A nanobody against a type I restriction enzyme R protein domain

The starting design is a 113-residue nanobody (VHH) that sits across helix, strand and loop residues of its target, the type I restriction enzyme R protein N-terminal domain-containing protein from Candidatus Ornithobacterium hominis. All structures and binding effects here are computed, and none is measured.

Target sequence: MEDDAKNFLSLEKKGNKIYCAARKIWLVRTPEEEVRQHFILWLSQELGYPISLMQAEKKVNQRVAHRFDLFIQAKQKIILCEFKAPKIIIDQSVLNQIIRYQPQVNADYFLLSNGVETLIFFVDKKLRKIKALENLPNYHQL

Starting design: DVQLQASGGGSVQAGGSLRLSCVASQNISSDASVGWYRQVPGSQRERVALILGGIIAYAGSVEGRFTISRDNAKNSIYLQMNNLKPEDSAVYYCRAWNSGDYWGQGTQVTVSS

Structure prediction before any mutation:
């Protein structure tokens, strides 16, 4: 649907509920959930990531209680996303939560957002360094 | 509270350089995030550069031309701007944040062709 790029998908809302396309369920509508659902749609429609490749609230593994807000595995790349409510400032502590679990998940990209500010990182696995990016690659550029 | 004082703006011809400075009224923790933003009238403020922990990020339009740095001993944040272009003209704001979120008053940069 190339002709309605400027008419982005509205979030599907019904009363105090919001629809999650990745989980195909209705959830309680919170500011953080609105940010998450916005990015699921943006990743799909603007960047071309198939929603079927996205897993919301994915556990790190069976031994660890932590869950990633959104996990995407596409073309042998892994993208981890963490979302916060708009009033929550994205600082180093938010980034550290993702980095702590990198040995278990071996992600290629991190995306952190509160809907007001978005930070994107590339993990250079050969140099063992994290580099900031302005934009996440679209699905076809992976 | 912490107050940030931005300076170093001015008028310069395209291709020129400017160095912006931002001095905090109190010690900025070494683990605080710092950044420079800019705003053209009628537009939203946009991120130009930041330091978050050990990671430095730049807007694509300034990468390779601008350098953000900090001097914790002087409670100062800097933006070295090289090879300036007319589209870099804006009011530049410094920011520092961790437990609080603090902004400077802005300094005007004007680049003529």
């Amino acid at each position: 649907m190339e002709d309605d790029a400027k008419n982005f998908l509205s979030l599907e809302k019904k009363g105090n509920k919001i629809y999650c396309a990745a989980r195909k369920i209705w959830l309680v509508r919170t500011p953080e959930e609105e940010v998450r659902q916005h990015f699921i749609l943006w990743l799909s429609q603007e960047l071309g990531y198939p929603i079927s490749l996205m897993q919301a609230e994915k556990k790190v593994n069976q031994r660890v209680a932590h869950r990633f807000d959104l996990f995407i595995q596409a073309k042998q790349k892994i993208i981890l996303c963490e979302f916060k409510a708009p009033k929550i400032i994205i600082d180093q502590s938010v980034l550290n939560q993702i980095i702590r679990y990198q040995p278990q998940v071996n992600a290629d990209y991190f995306l952190l957002s509160n809907g007001v500010e978005t930070l994107i990182f590339f993990v250079d696995k050969k140099l063992r360094k994290i580099k900031a990016l302005e934009n996440l690659p679209n699905y076809h550029q992976l | 509270d912490v107050q940030l004082q931005a300076s170093g703006g001015g008028s310069v011809q395209a291709g020129g350089s400017l160095r912006l400075s931002c001095v905090a009224s109190q010690n900025i923790s070494s683990d605080a995030s710092v950044g420079w933003y800019r705003q053209v009238p009628g537009s939203q403020r946009e991120r130009v550069a930041l330091i978050l922990g050990g990671i430095i990020a730049y807007a694509g339009s300034v990468e390779g031309r601008f350098t953000i740095s900090r001097d914790n001993a002087k409670n100062s944040i800097y933006l070295q701007m090289n090879n300036l272009k007319p589209e870099d003209s804006a009011v530049y704001y410094c920011r520092a944040w961790n437990s609080g979120d603090y902004w400077g008053q802005g300094t005007q940069v004007t680049v003529s062709s």

Numbering is sequential along each chain and follows no antibody scheme. In the binder's CDR2, L52 lies against target D91, Q92 and L95, and I55 against target L95, F121 and I130. In CDR3, W97 and D101 meet target I89, and R95 forms a salt bridge with target E117. The framework also takes part: Y37 hydrogen-bonds to that same glutamate, while R47 forms a salt bridge with it and reaches target T118 and L119. The backbone of binder G60 hydrogen-bonds to target E134. Each new design is made from, and compared with, the best so far, called the working design.

The first replacement is W97->L. The tryptophan rests against target I89 and D91 and hydrogen-bonds to the backbone of target I90. Bearing this replacement, the binder is predicted to bind less strongly, so W97 stays. The variant cannot be placed reliably, but leucine probably covers too little of the loop that the broad ring spans.

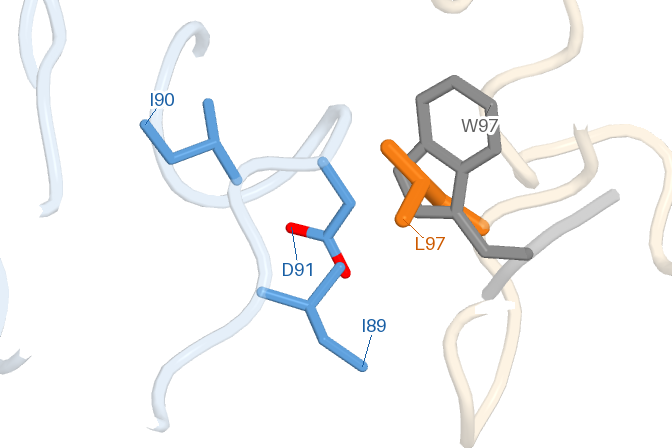
W97->L beside target I89, I90 and D91, with the old side chain gray, the new one orange and target residues blue. Only one of the repeated predictions is pictured each time, with dashes for its possible hydrogen bonds; the description keeps to bonds found in a majority of the models.

Next is G53->A in CDR2, where the glycine backbone hydrogen-bonds to target Q92. This variant is predicted to engage the target more strongly than the working design does. Alanine keeps the hydrogen bond and also rests against Q92, so its methyl group likely fills a small gap beside the helix. A53 is carried forward.

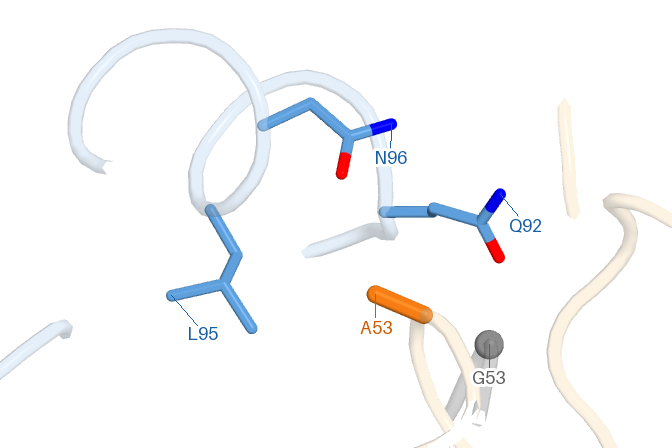
G53->A with target Q92, L95 and N96.

R95->I replaces the binder arginine that pairs with target E117. For this design, predicted association is strongly disfavored relative to the working design, and R95 stays. No dependable bound arrangement emerges. Isoleucine cannot form a salt bridge, and it plausibly leaves the glutamate's charge poorly compensated.

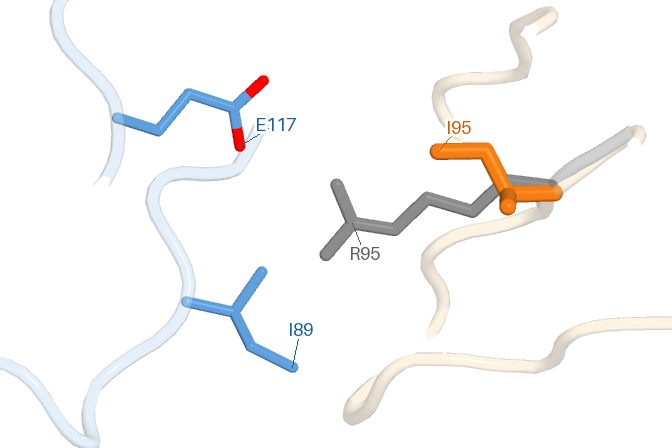
R95->I laid onto the earlier design's pose, with target I89 and E117.

R95->G takes away the side chain of that same partner of target E117. The replacement heavily disfavors binding in the prediction and is dropped. Again the binder's placement is uncertain. Since a branched hydrocarbon and an empty site both fare so poorly, the likely common cause is the missing arginine.

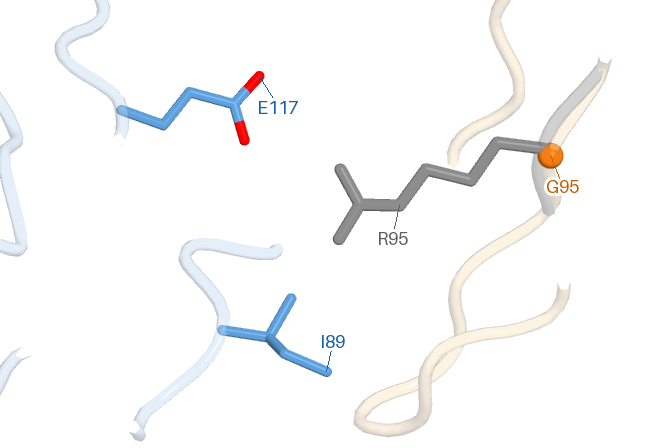
R95->G laid onto the earlier design's pose, with target I89 and E117.

A57->T changes a CDR2 alanine that only grazes target A132. With threonine here, the binder is expected to bind far less strongly, so alanine remains. The new contacts cannot be assigned with confidence. One reading is that the site has little room for a branched, polar side chain.

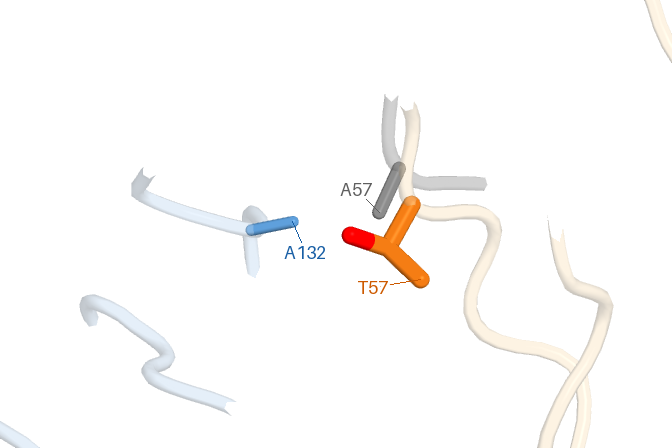
A57->T beside target A132.

A59->P alters a CDR2 residue in faint contact with target E134. The proline variant is modelled as engaging the target less strongly than the working design, and it is set aside. Its contact with E134 is just as faint, so the contacts do not explain the loss, though proline's restricted backbone may play a part.

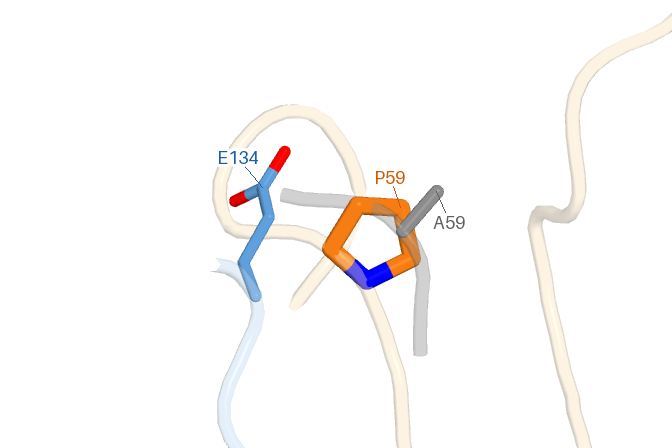
A59->P beside target E134.

The next design combines I56->V in CDR2 with G100->D in CDR3. The isoleucine brushes target A132, and the glycine has no lasting contact with the target. For the binder carrying both, predicted association is favored over the working design, and both are kept. V56 still only brushes A132 and D100 finds no steady partner, so the contacts offer no explanation, and neither replacement can be credited alone.

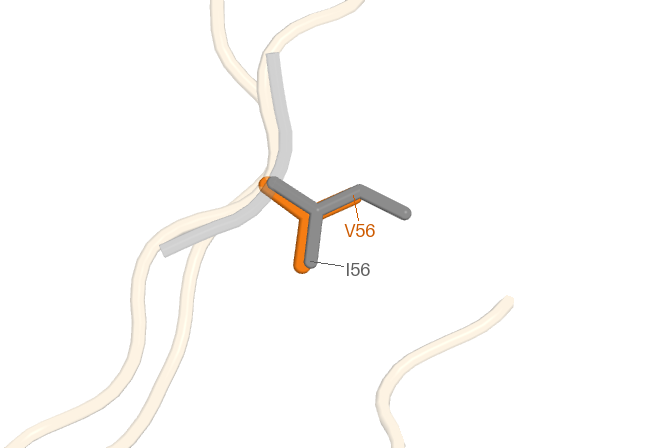
I56->V, with no target residue near enough to be drawn.

A57->K returns to the binder alanine at the edge of target A132. Lysine at this position is computed to disfavor binding greatly and is not adopted. The complex is too uncertain to read contacts from. Lysine and threonine are both larger and more polar than alanine, which suggests that even a lightly touching position can need a small, nonpolar residue.

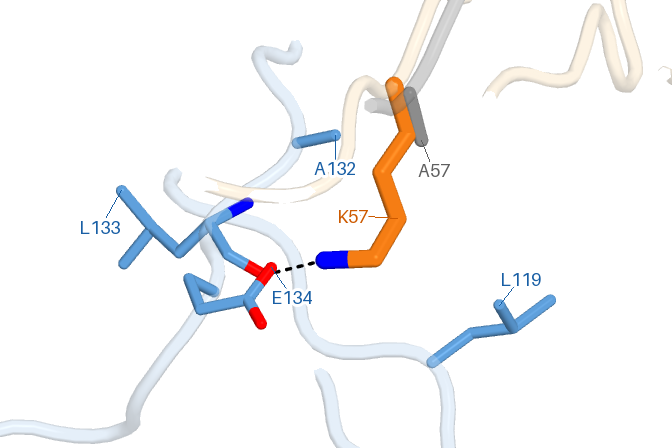
A57->K with target L119, A132, L133 and E134.

A59->Y puts an aromatic ring on the binder where alanine scarcely reaches target E134. Bearing tyrosine, the binder is predicted to bind more strongly, and Y59 joins the working design. The tyrosine now lies against E134, while binder R47 loses its salt bridge with target E117. The added contact appears to outweigh that loss.

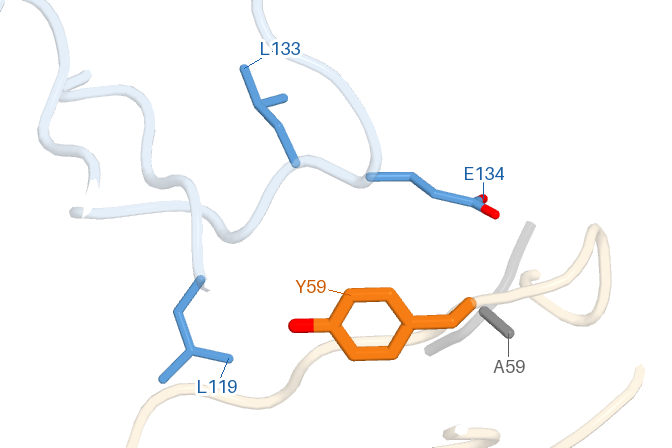
A59->Y with target L119, L133 and E134.

W97->Y exchanges the binder ring that covers target I89 and D91 and bonds to the I90 backbone. This variant is expected to engage the target about as strongly as the working design, which keeps W97. Tyrosine holds the contacts with I89 and D91 but lacks the hydrogen bond, and the salt bridge from binder R47 to target E117 returns. Set beside the leucine result, this suggests that the aromatic face matters, although the regained bridge may mask a cost.

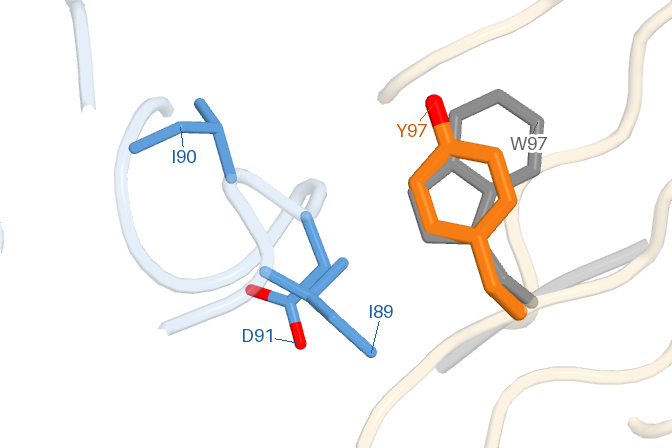
W97->Y with target I89, I90 and D91.

Y59->F removes the hydroxyl from the binder tyrosine lying against target E134. For this design, computed association falls far below that of the working design, so Y59 stays. Phenylalanine still meets E134, and the contacts do not account for so large a drop. A polar tip on the ring may suit this charged neighborhood, but no specific hydrogen bond is evident.

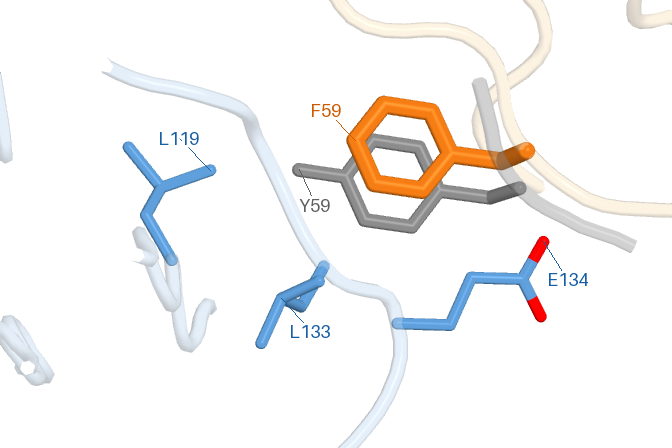
Y59->F with target L119, L133 and E134.

I55->E changes a CDR2 isoleucine that, in the working design, nestles against target F121 and I130. The replacement sharply disfavors predicted binding and is discarded. Glutamate retains only the I130 contact, and binder Y59 no longer rests against target E134. A charge is probably costly on this hydrophobic patch, where it must shed water without gaining a partner.

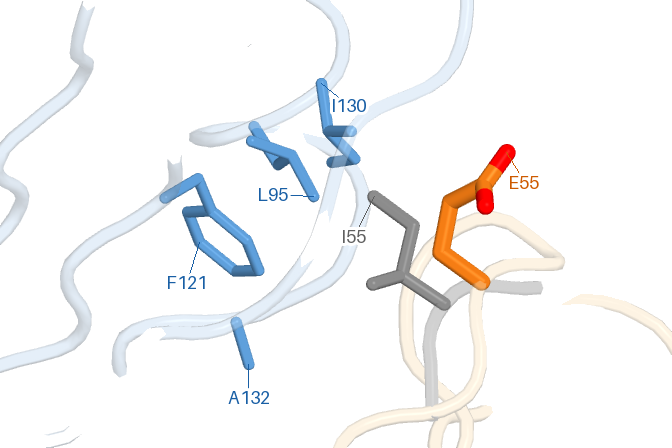
I55->E with target L95, F121, I130 and A132.

Y58->R and S99->D are made together in the binder. The tyrosine lightly touches target E134, and the serine skims target I89 and D91. Bearing both, the binder is predicted to bind less strongly, and neither is kept. R58 has no steady contact, while D99 brings its negative charge close to target D91. Repulsion is a plausible cause, though the loss of the tyrosine may also contribute.

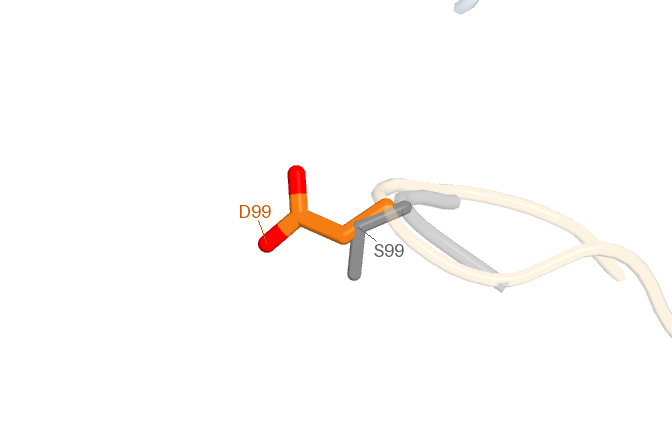
S99->D, with no target residue near enough to be drawn.

L52->M replaces the CDR2 leucine that sits against target D91, Q92 and L95. The methionine variant is modelled as engaging the target more strongly and becomes the working design. It preserves those contacts and adds target L119. Its longer, unbranched side chain likely reaches nonpolar surface on the strand that leucine cannot.

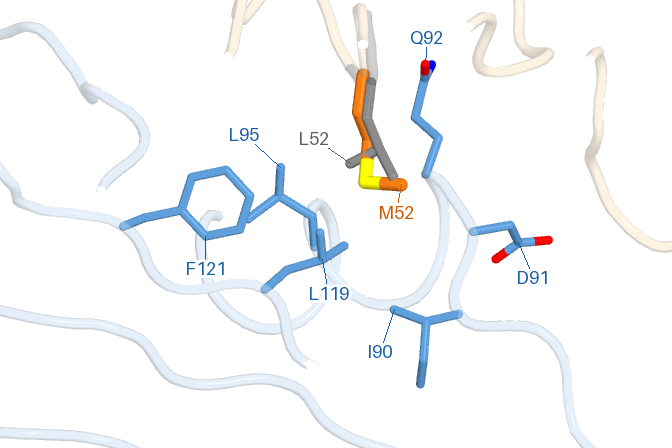
L52->M with target I90, D91, Q92, L95, L119 and F121.

Another design pairs D31->G in CDR1 with I55->Y in CDR2. The aspartate grazes target Q92, and the isoleucine lies on target F121 and I130. With this pair, predicted association is greatly disfavored, and the working design stands. The variant has no trustworthy placement. Tyrosine may be too bulky or polar for the patch, but its effect cannot be separated from that of the glycine.

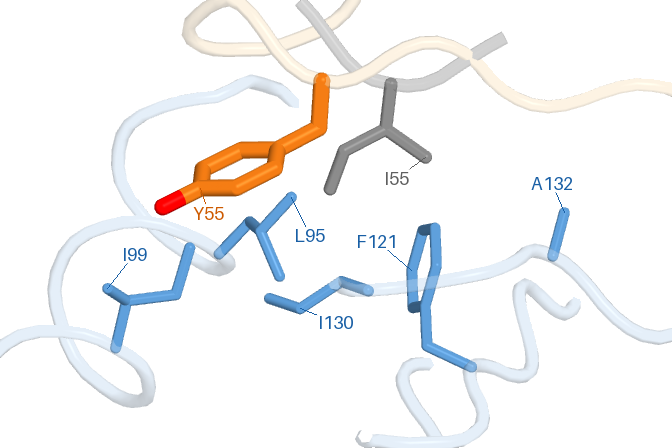
I55->Y with target L95, I99, F121, I130 and A132.

V56->P and N98->R change binder residues in marginal contact with the target, the valine at A132 and the asparagine at I89 and D91. Together they are predicted to favor binding, and both are carried forward. Their own contacts remain marginal, but binder L50 now meets target L119, and binder I55 extends to target K131. Proline may settle CDR2 into a closer fit, and arginine may complement the charge of target D91, but neither is tested alone.

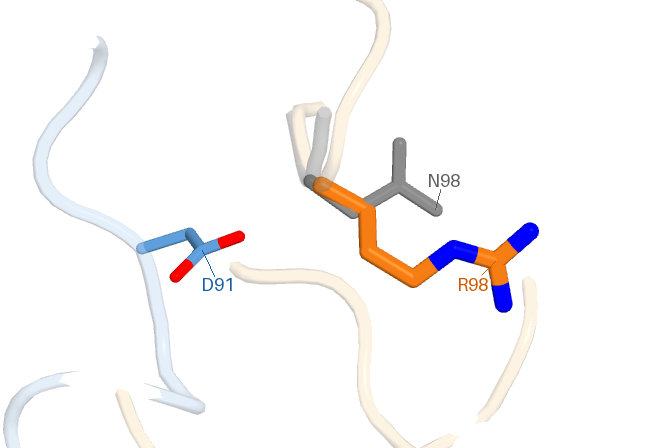
N98->R beside target D91.

S33->T in CDR1 comes with A53->L in CDR2. The serine just reaches target Q92, while the alanine rests against it and hydrogen-bonds to it through the backbone. Bearing these replacements, the binder is expected to bind far less strongly, and both are dropped. Its position on the target is unresolved. Leucine may overfill a space that suits a methyl group, although threonine could share the blame.

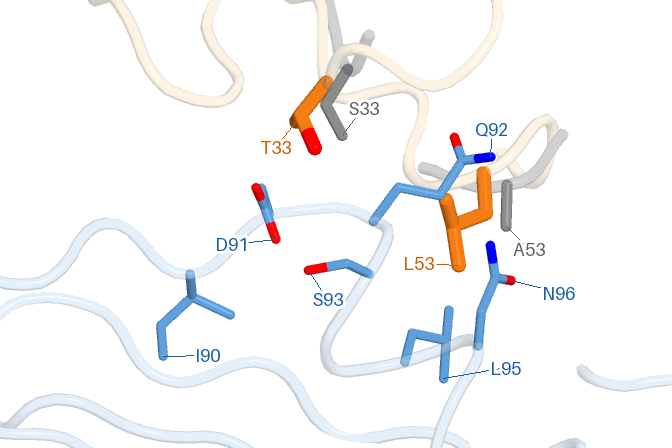
A53->L and S33->T laid onto the earlier design's pose, with target residues including D91, Q92, L95 and N96.

The best design overall carries L52->M, G53->A, I56->P (by way of valine), A59->Y, N98->R and G100->D. It is predicted to bind far better than the starting design, and its interface is modelled with confidence.

Final design: DVQLQASGGGSVQAGGSLRLSCVASQNISSDASVGWYRQVPGSQRERVALIMAGIPAYYGSVEGRFTISRDNAKNSIYLQMNNLKPEDSAVYYCRAWRSDDYWGQGTQVTVSS

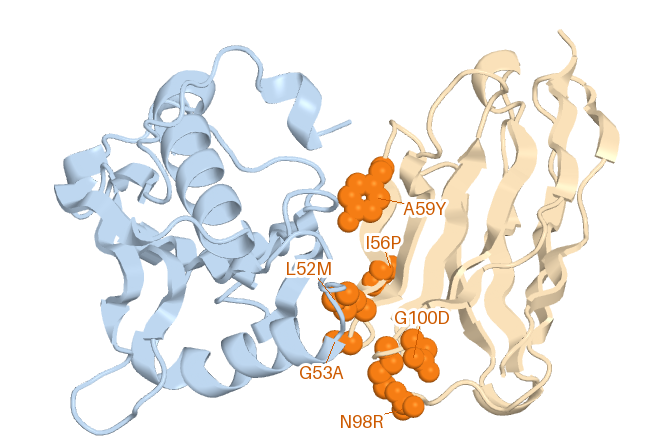
The whole final complex, with the target pale blue, the binder pale orange and side chains that differ from the start as orange spheres.

Against this target, the predictions favor a charged anchor combined with close nonpolar contact. The anchor is binder R95, paired with target E117 and supported by a hydrogen bond from binder Y37. Framework R47 and G60 add hydrogen bonds to the target's T118 backbone and E134. The target loop from I89 to D91 is best served by an aromatic ring at binder position 97, either tryptophan or tyrosine, with binder D101 alongside.

In CDR2, the predictions favor a flexible methionine at 52 to span target L95 and L119, a small alanine at 53 beside target Q92, a hydrophobic isoleucine at 55 on target F121 and I130, and tyrosine, hydroxyl included, at 59 against target E134. Binder P56, R98 and D100 are supported only as parts of paired replacements.

The binder changes to avoid, by the same predictions, are removing R95, putting leucine at 97 or glutamate at 55, exchanging A57 for a larger polar residue, and using proline or phenylalanine at 59. Bulky residues at binder positions 53 and 55, and an acid at 99 near target D91, also look unfavorable, though less certainly, because each comes with another replacement.